The target is the small ribosomal subunit protein bS6c from Cyanophora, possibly just one domain of it, and the binder is a 116-residue nanobody.

Target sequence: MQVITLQKPSKKITYRTTYILKPSLTEEEITKEIEDYQKLLIDNGAEDIIIENTGKCRLAYLINKQNDGIYFQITYRGANTLVNILQRRMRLSINTLRYQTFKV

Starting nanobody: EVQLVESGGGLVQAGGSLRLSCAASGSISSALRVGWYRQAPGKQRVVVASIGRGGSTRYSNSVKGRFTISRDNAKNTVYLQMNSLKPEDTAVYYCWLIGSDFNFYWGQGTQVTVSS

Structure prediction before any mutation:
Amino acid sequence: MQVITLQKPSKKITYRTTYILKPSLTEEEITKEIEDYQKLLIDNGAEDIIIENTGKCRLAYLINKQNDGIYFQITYRGANTLVNILQRRMRLSINTLRYQTFKV
Amino acid sequence: EVQLVESGGGLVQAGGSLRLSCAASGSISSALRVGWYRQAPGKQRVVVASIGRGGSTRYSNSVKGRFTISRDNAKNTVYLQMNSLKPEDTAVYYCWLIGSDFNFYWGQGTQVTVSS
């Protein structure tokens, strides 16, 4: 008995990219960054995209703003070239302070 | 957690119209942005349109002038009015939402089939 492969290809790998946006961004600017990252992932074949605001970790009011930020996590499934595409966009973004990707 | 349910899909002749609806379990008026993407068989997913809380809209070039996204906060629903449909618009259409928590939520999808 042959097992029929599901319509979603099995050759993709799940990645998790964490990133931090500038704390000075307005609600509209944050929303645009989220939408733009989602669009980039979709347009480049990503599947199973989950975007979460995971670090509502604001530095205490006593710690100055350089460690402050709006923390996000994107979980997505795709080819390894997708990681490079996303990280390049984040590296070029003036609104993205830090990012890191690892396999899940 | 927000849940999204799409409806209004179906079979339609080329040149025809359909209106898709997306109902949210949470309040859509607080949603920062709501939109649609689609996936045709054997093709990668494509972003279609989105609308922000303030009413700003974005459309992909392939649907500009033919599709209109709108939101009705009183009915807690987002609509995608699709006019002048073409066979290449055949796809599963998915609603998505960015909540006030900045989380991204996806629906289950509704099938649209445009016959020639």

Residues are numbered sequentially along each chain, without an antibody numbering scheme. Every structure here is computed, and every verdict rests on a predicted interface rather than a measured affinity.

The starting nanobody lies against a target helix and the neighboring strand. Its arginines R33, R53 and R58 form salt bridges with the helix's acidic residues. In CDR3, W96, I98, F102 and F104 cover a surface around target I34 and Q38, while N103 and F104 hydrogen-bond to the strand's backbone. Framework residues Y37, V47 and W106 rest against target I42.

Each candidate carries substitutions in the nanobody and is compared with the template, the best design so far, which is initially the starting sequence.

What does I98L+F102Y do to the starting design?

Prediction: It is predicted to bind far worse. In the template's CDR3, I98 touches target I34 and E35, and F102 nestles among target E27, I30, I34, N53 and F72. The candidate cannot be placed reliably, so it is unclear whether the shifted branch or the added hydroxyl matters more.

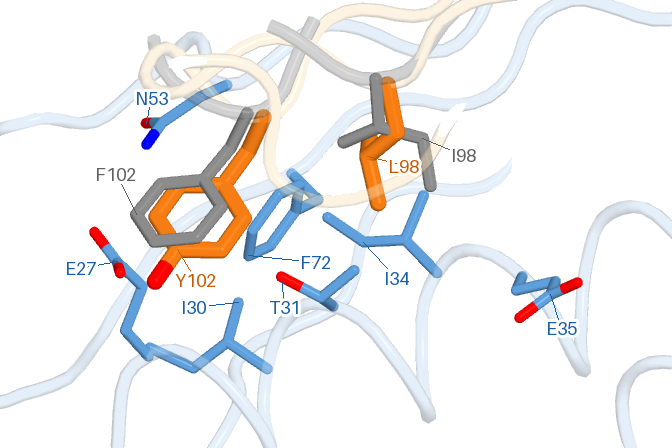
I98L+F102Y overlaid on the template's pose near target I30, I34 and F72, with old side chains gray, new ones orange and target residues blue. The close-ups each come from a single predicted structure, whose polar contacts are dashed; only those that persist from model to model count as bonds in the text.

How does R53M+D101T fare?

Prediction: The pair is computed to be highly unfavorable, leaving no dependable pose. Methionine cannot reproduce the salt bridge from CDR2's R53 to target E27. D101 in CDR3 only grazes target N53, though it might help shape the loop.

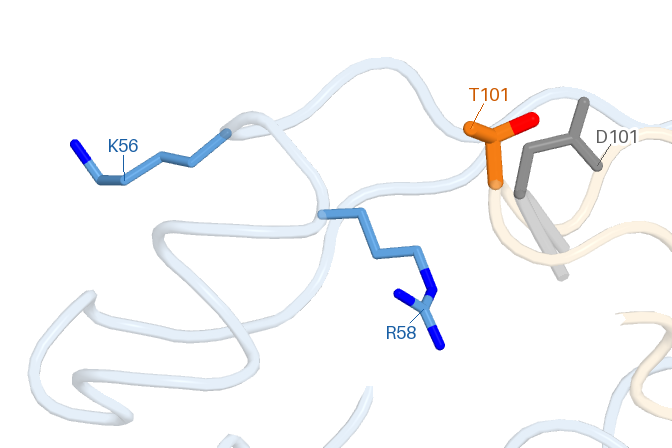
D101T with target K56 and R58.

What follows from R33A+N103R?

Prediction: These substitutions are predicted to diminish binding sharply, and the placement becomes uncertain. In CDR1, R33 leans on target T31 and pairs with E35, a reach and charge that alanine lacks. The replaced N103 touches target E52 and hydrogen-bonds to the backbone of target N53.

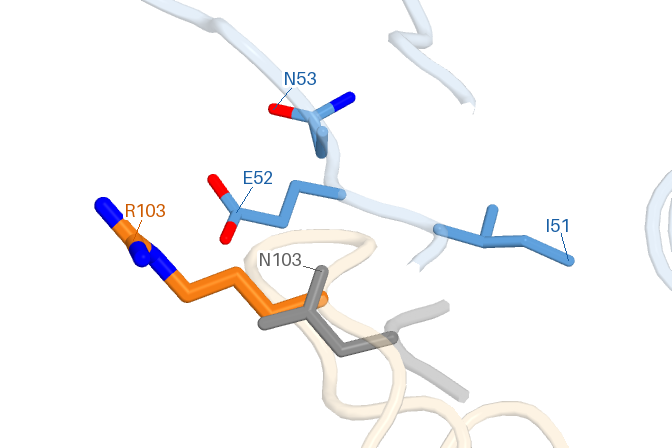
N103R beside target I51, E52 and N53.

What is the effect of R58H+W96N?

Prediction: Much worse binding is predicted, with no trustworthy pose. The nanobody's R58, in CDR2, forms salt bridges with target E35 and D36 despite lying near the positive K32, and W96 covers target E35 and Q38. Mostly neutral histidine and small asparagine plausibly give up both charge pairing and surface coverage.

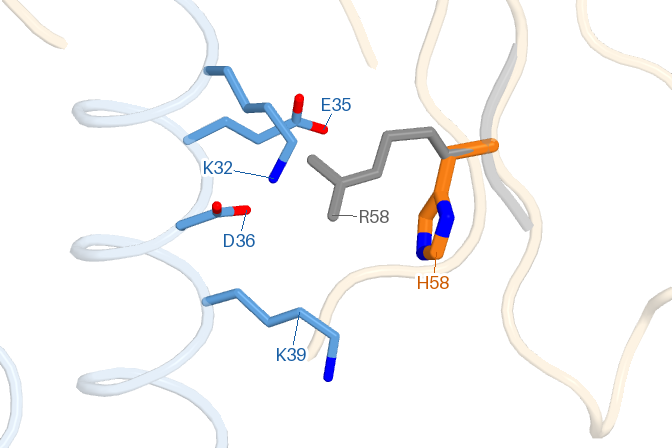
R58H overlaid on the template's pose, near target K32, E35, D36 and K39.

How does F102M+F104W compare with the template?

Prediction: It is predicted to bind much worse. Both original phenylalanines touch target I34, and F104 also meets Q38 and makes a backbone hydrogen bond with I51. The replacements remain hydrophobic, so shape may be the difficulty, but the candidate's pose is too uncertain to show this.

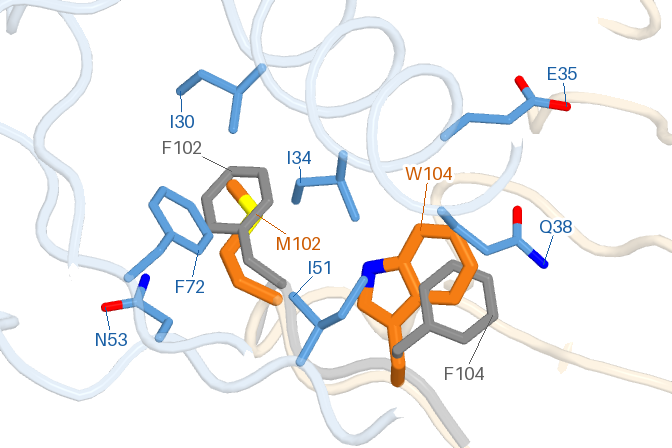
F102M+F104W overlaid on the template's pose, around target I34, Q38, I51 and F72.

What happens with W96S+N103L?

Prediction: The change is computed to be strongly unfavorable, and no clear binding arrangement emerges. Serine is too small to span target E35 and Q38 as tryptophan does, while leucine puts a nonpolar group where N103 meets the charged target E52.

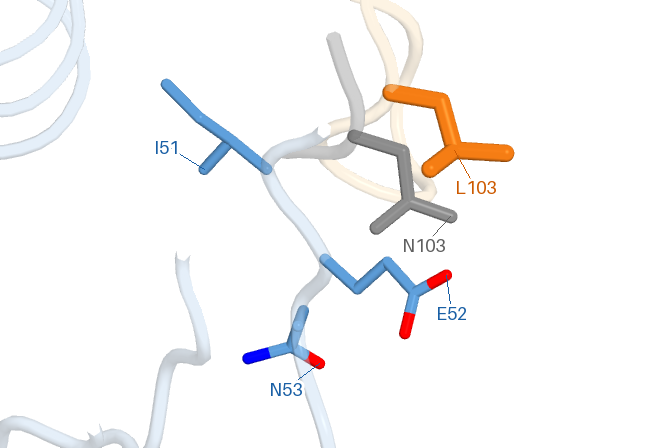
N103L next to target I51, E52 and N53.

What is expected of N103R+F104L?

Prediction: This pair is predicted to boost binding greatly, and the candidate becomes the template. R103 gains a salt bridge with target E52, although the hydrogen bond to target N53 disappears. L104 keeps the Q38 contact and the backbone bond to I51, and rests against I51 instead of I34. Charge pairing, a better fit at the strand edge, or both could be responsible. Since N103R is tolerated here, R33A becomes the likelier cause of the earlier setback.

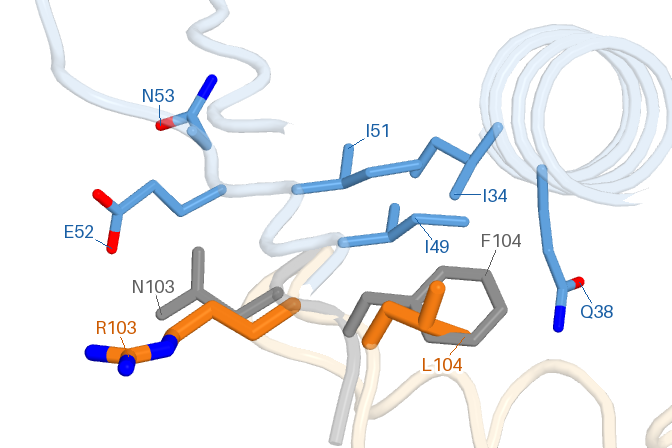
N103R+F104L with target I34, Q38, I51, E52 and N53.

Where does F102T+L104V stand?

Prediction: It is predicted to bind far worse, without a settled pose. Both side chains shrink and now branch close to the backbone. Threonine probably cannot fill the space by target I30, I34 and F72, and valine may fall short of leucine's contacts with Q38 and I51.

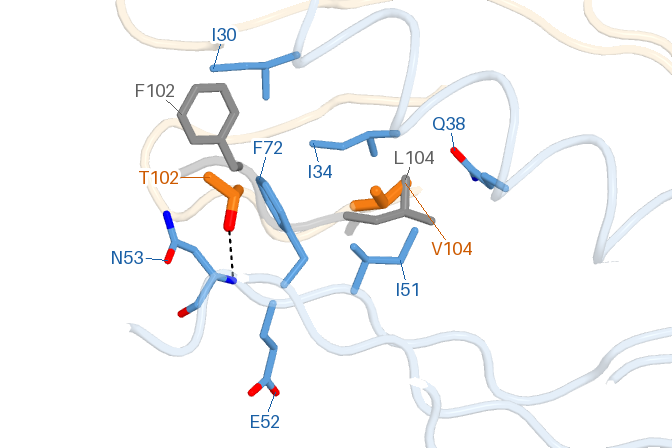
F102T+L104V among target I30, I34, Q38, I51 and F72.

What does I98K+R103L bring?

Prediction: A steep decline in binding is predicted, and the nanobody cannot be positioned with confidence. I98 in this template touches target T31, I34 and E35, so lysine brings a charge to a partly hydrophobic spot. Leucine at 103 cannot form the salt bridge with target E52.

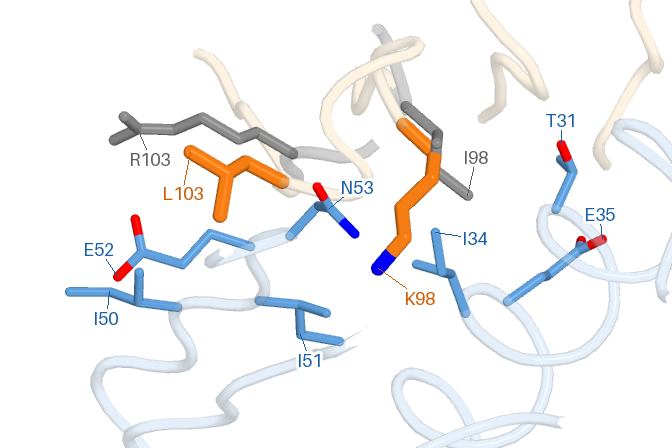
I98K+R103L overlaid on the template's pose, near target T31, I34, E35 and E52.

How does I98T+L104M turn out?

Prediction: The combination is computed to be very unfavorable. Threonine keeps isoleucine's branching but offers less nonpolar surface to target I34, and methionine is more flexible than the leucine lying against target I51. With the pose unresolved, neither can be singled out.

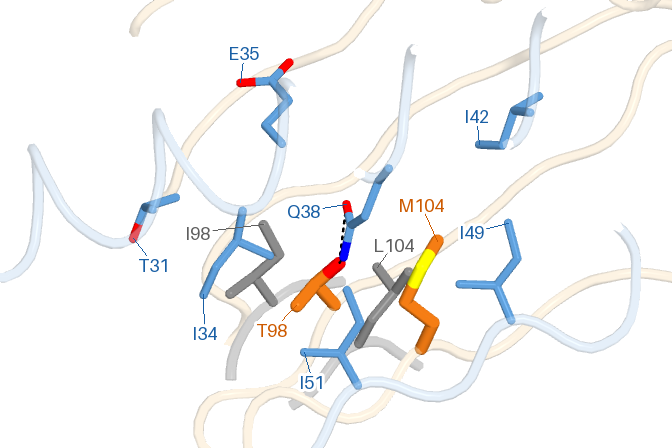
I98T+L104M with target T31, I34, Q38 and I51.

What about W96L+I98Y?

Prediction: This candidate is predicted to bind much worse and has no reliable placement. W96 and I98 both contact target E35 on the helix. Removing a ring from one position and adding one at the other may leave a gap by target Q38 and crowding by I34.

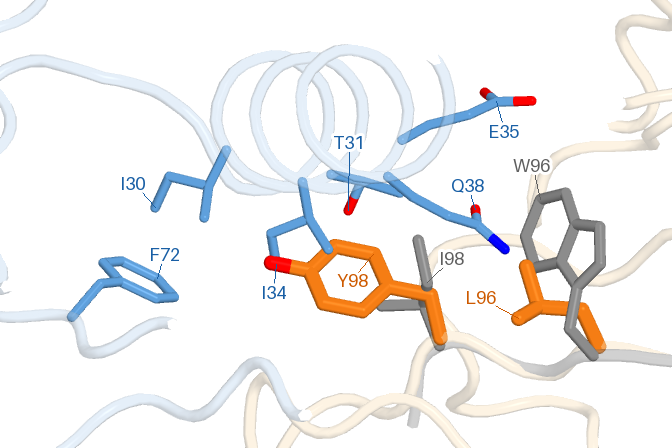
W96L+I98Y overlaid on the template's pose, near target I34, E35 and Q38.

What results from L32K+F102L?

Prediction: The pair is predicted to diminish binding greatly, although a pose is retained. In CDR1, K32 keeps leucine's contacts with target E27 and T31 and adds a salt bridge to E27. L102 still meets target I30, I34, N53 and F72 but no longer reaches E27, and I98 loses touch with target T31. Looser packing may outweigh the added charge pair.

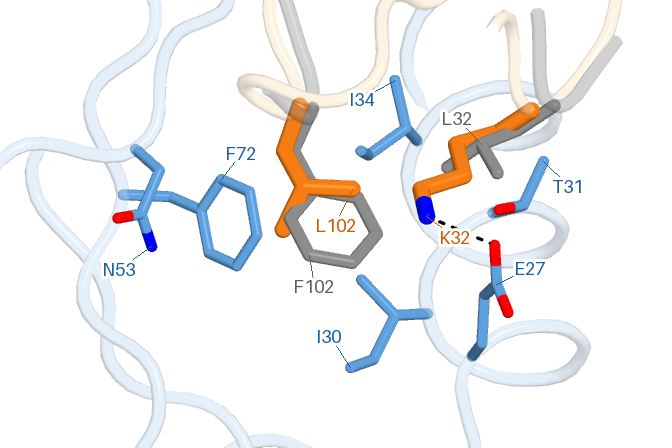
L32K+F102L with target E27, I30, T31, I34 and F72.

How does the template respond to I98S+L104V?

Prediction: Far worse binding is predicted, with no credible pose. Serine gives up most of the bulk that I98 sets against target T31, I34 and E35, and valine shortens the side chain facing Q38 and I51. Both plausibly leave the interface underfilled.

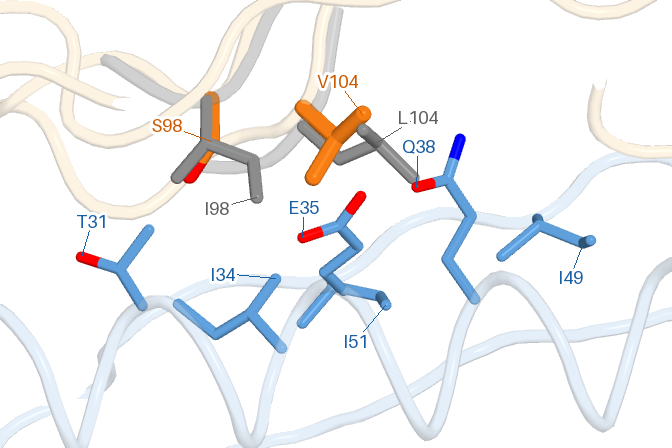
I98S+L104V overlaid on the template's pose, near target I34, Q38 and I51.

What does R53K+R103N do?

Prediction: It is predicted to bind better and takes over as the template. The nanobody's K53 makes no lasting target contact, so the salt bridge to E27 is gone. The restored N103 gives up the salt bridge with target E52, still touches that residue, and regains the hydrogen bond to the backbone of target N53. Framework R45 loses contact with target I42.

These contacts do not readily explain the gain. Still, neither salt bridge appears essential, and L104 evidently suits the modelled interface without R103 beside it.

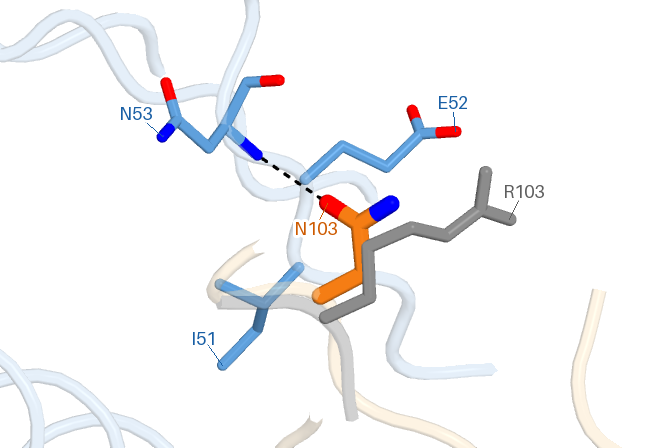
R103N beside target I51, E52 and N53.

What is the outcome of I98M+N103F?

Prediction: These substitutions are computed to be strongly unfavorable, leaving the pose in doubt. Methionine replaces the compact, branched I98 against target I34 with a flexible chain. Phenylalanine puts a bulky nonpolar ring where N103 meets target E52 and N53, which may suit that polar edge poorly.

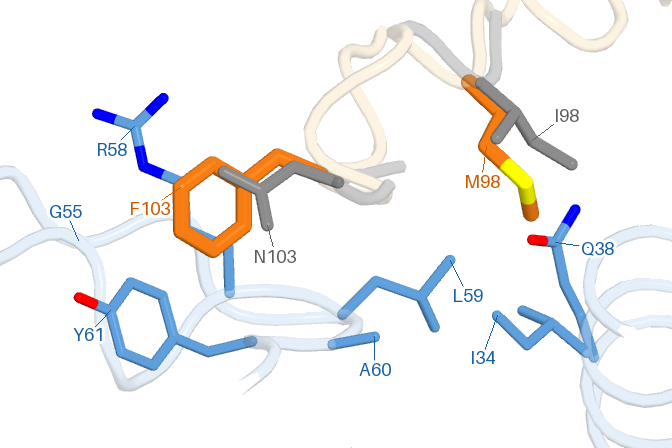
I98M+N103F with target I34, Q38, R58 and Y61.

How does D101Y+F102L perform?

Prediction: It is predicted to bind far worse, and no firm pose is found. D101 has only a marginal contact with target N53, so tyrosine's effect is hard to read. Leucine again removes the ring facing target I30, I34 and F72, and the recurrence suggests, without proving, that F102L is costly.

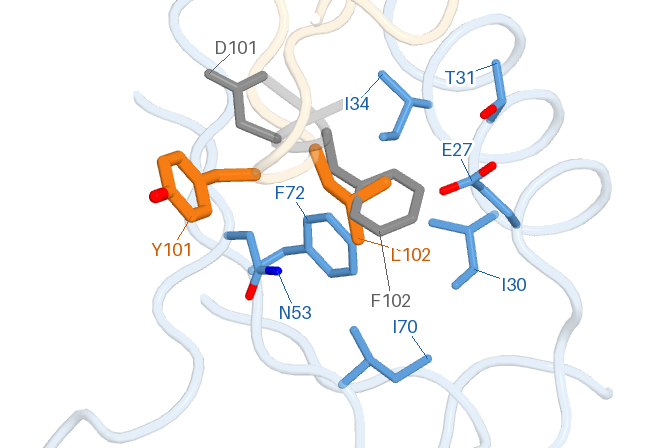
D101Y+F102L near target I30, I34, N53 and F72.

What comes of S50R+F102Y?

Prediction: The pair is predicted to boost binding, making this candidate the template. In CDR2, serine's hydrogen bond to target E35 gives way to an arginine that lies along E35 and forms a salt bridge with it, while the nanobody's R58 loses its own bridge to E35. Y102 preserves all of phenylalanine's contacts. Elsewhere, R33 gains a salt bridge with target E28, and Y37 reaches target Q38.

Better pairing with the acidic helix is a plausible reason, though the two substitutions cannot be separated. Tyrosine's acceptance here also points to I98L as the likelier problem in the first candidate.

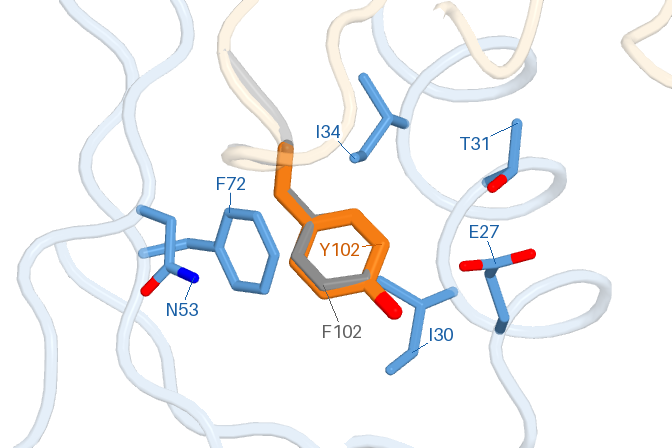
F102Y among target E27, I30, I34, N53 and F72.

What is the verdict on Y102R+L104Q?

Prediction: Binding is predicted to be much worse, with no dependable placement. Arginine brings a charge to the site where Y102 meets target I30, I34 and F72, and glutamine puts a polar amide where L104 meets target I51. Both probably match these nonpolar surfaces poorly.

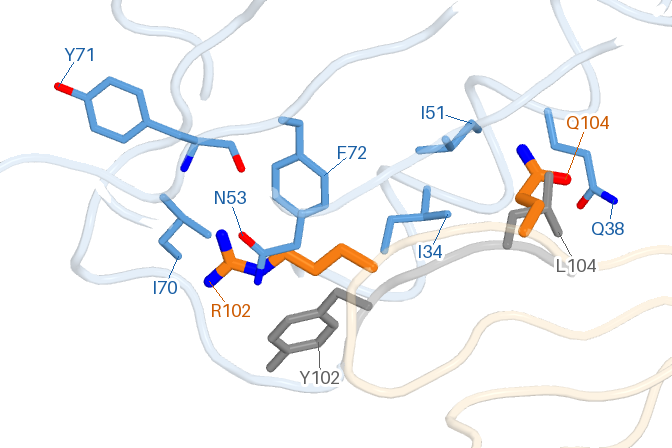
Y102R+L104Q overlaid on the template's pose, near target I34, Q38, I51 and F72.

The best design overall differs from the start by S50R+R53K+F102Y+F104L. It has a confidently modelled interface and is predicted to bind far better than the starting nanobody.

Final nanobody: EVQLVESGGGLVQAGGSLRLSCAASGSISSALRVGWYRQAPGKQRVVVARIGKGGSTRYSNSVKGRFTISRDNAKNTVYLQMNSLKPEDTAVYYCWLIGSDYNLYWGQGTQVTVSS

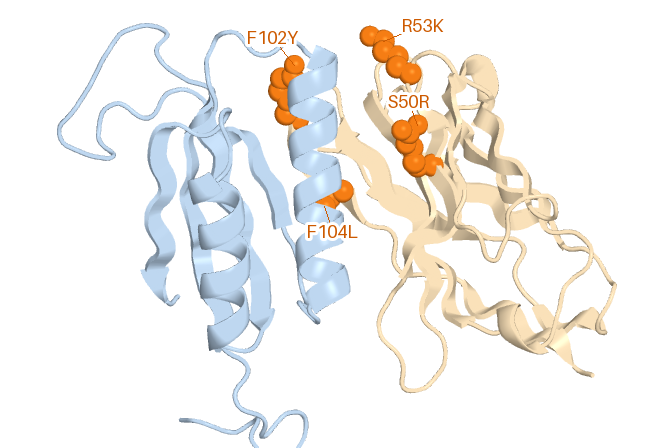
The final complex, with the target pale blue, the nanobody pale orange and the side chains that differ from the start as orange spheres.

Because substitutions always come in pairs, the preferences at single positions are inferences. The predictions favor a closely fitted CDR3: an aromatic ring at 102 against target I30, I34 and F72, isoleucine at 98 against T31, I34 and E35, tryptophan at 96 across E35 and Q38, and leucine at 104 against Q38 and I51. Along the target strand, they favor keeping the backbone bond from 104 to I51, with a polar residue at 103, asparagine in the best design, beside E52.

Around this core, the predictions favor arginines at nanobody positions 33 and 50, both facing target E35, with R33 also reaching E28. L32 covers target E27 and T31, and framework Y37 and W106 cover Q38 and I42.

The predictions argue against replacing W96 or I98, removing the ring at 102, or putting a hydrophobic residue at 103, since every candidate with such a change is computed to bind far worse. Nor do they reward salt bridges for their own sake: a candidate can gain one and decline, or shed some and improve.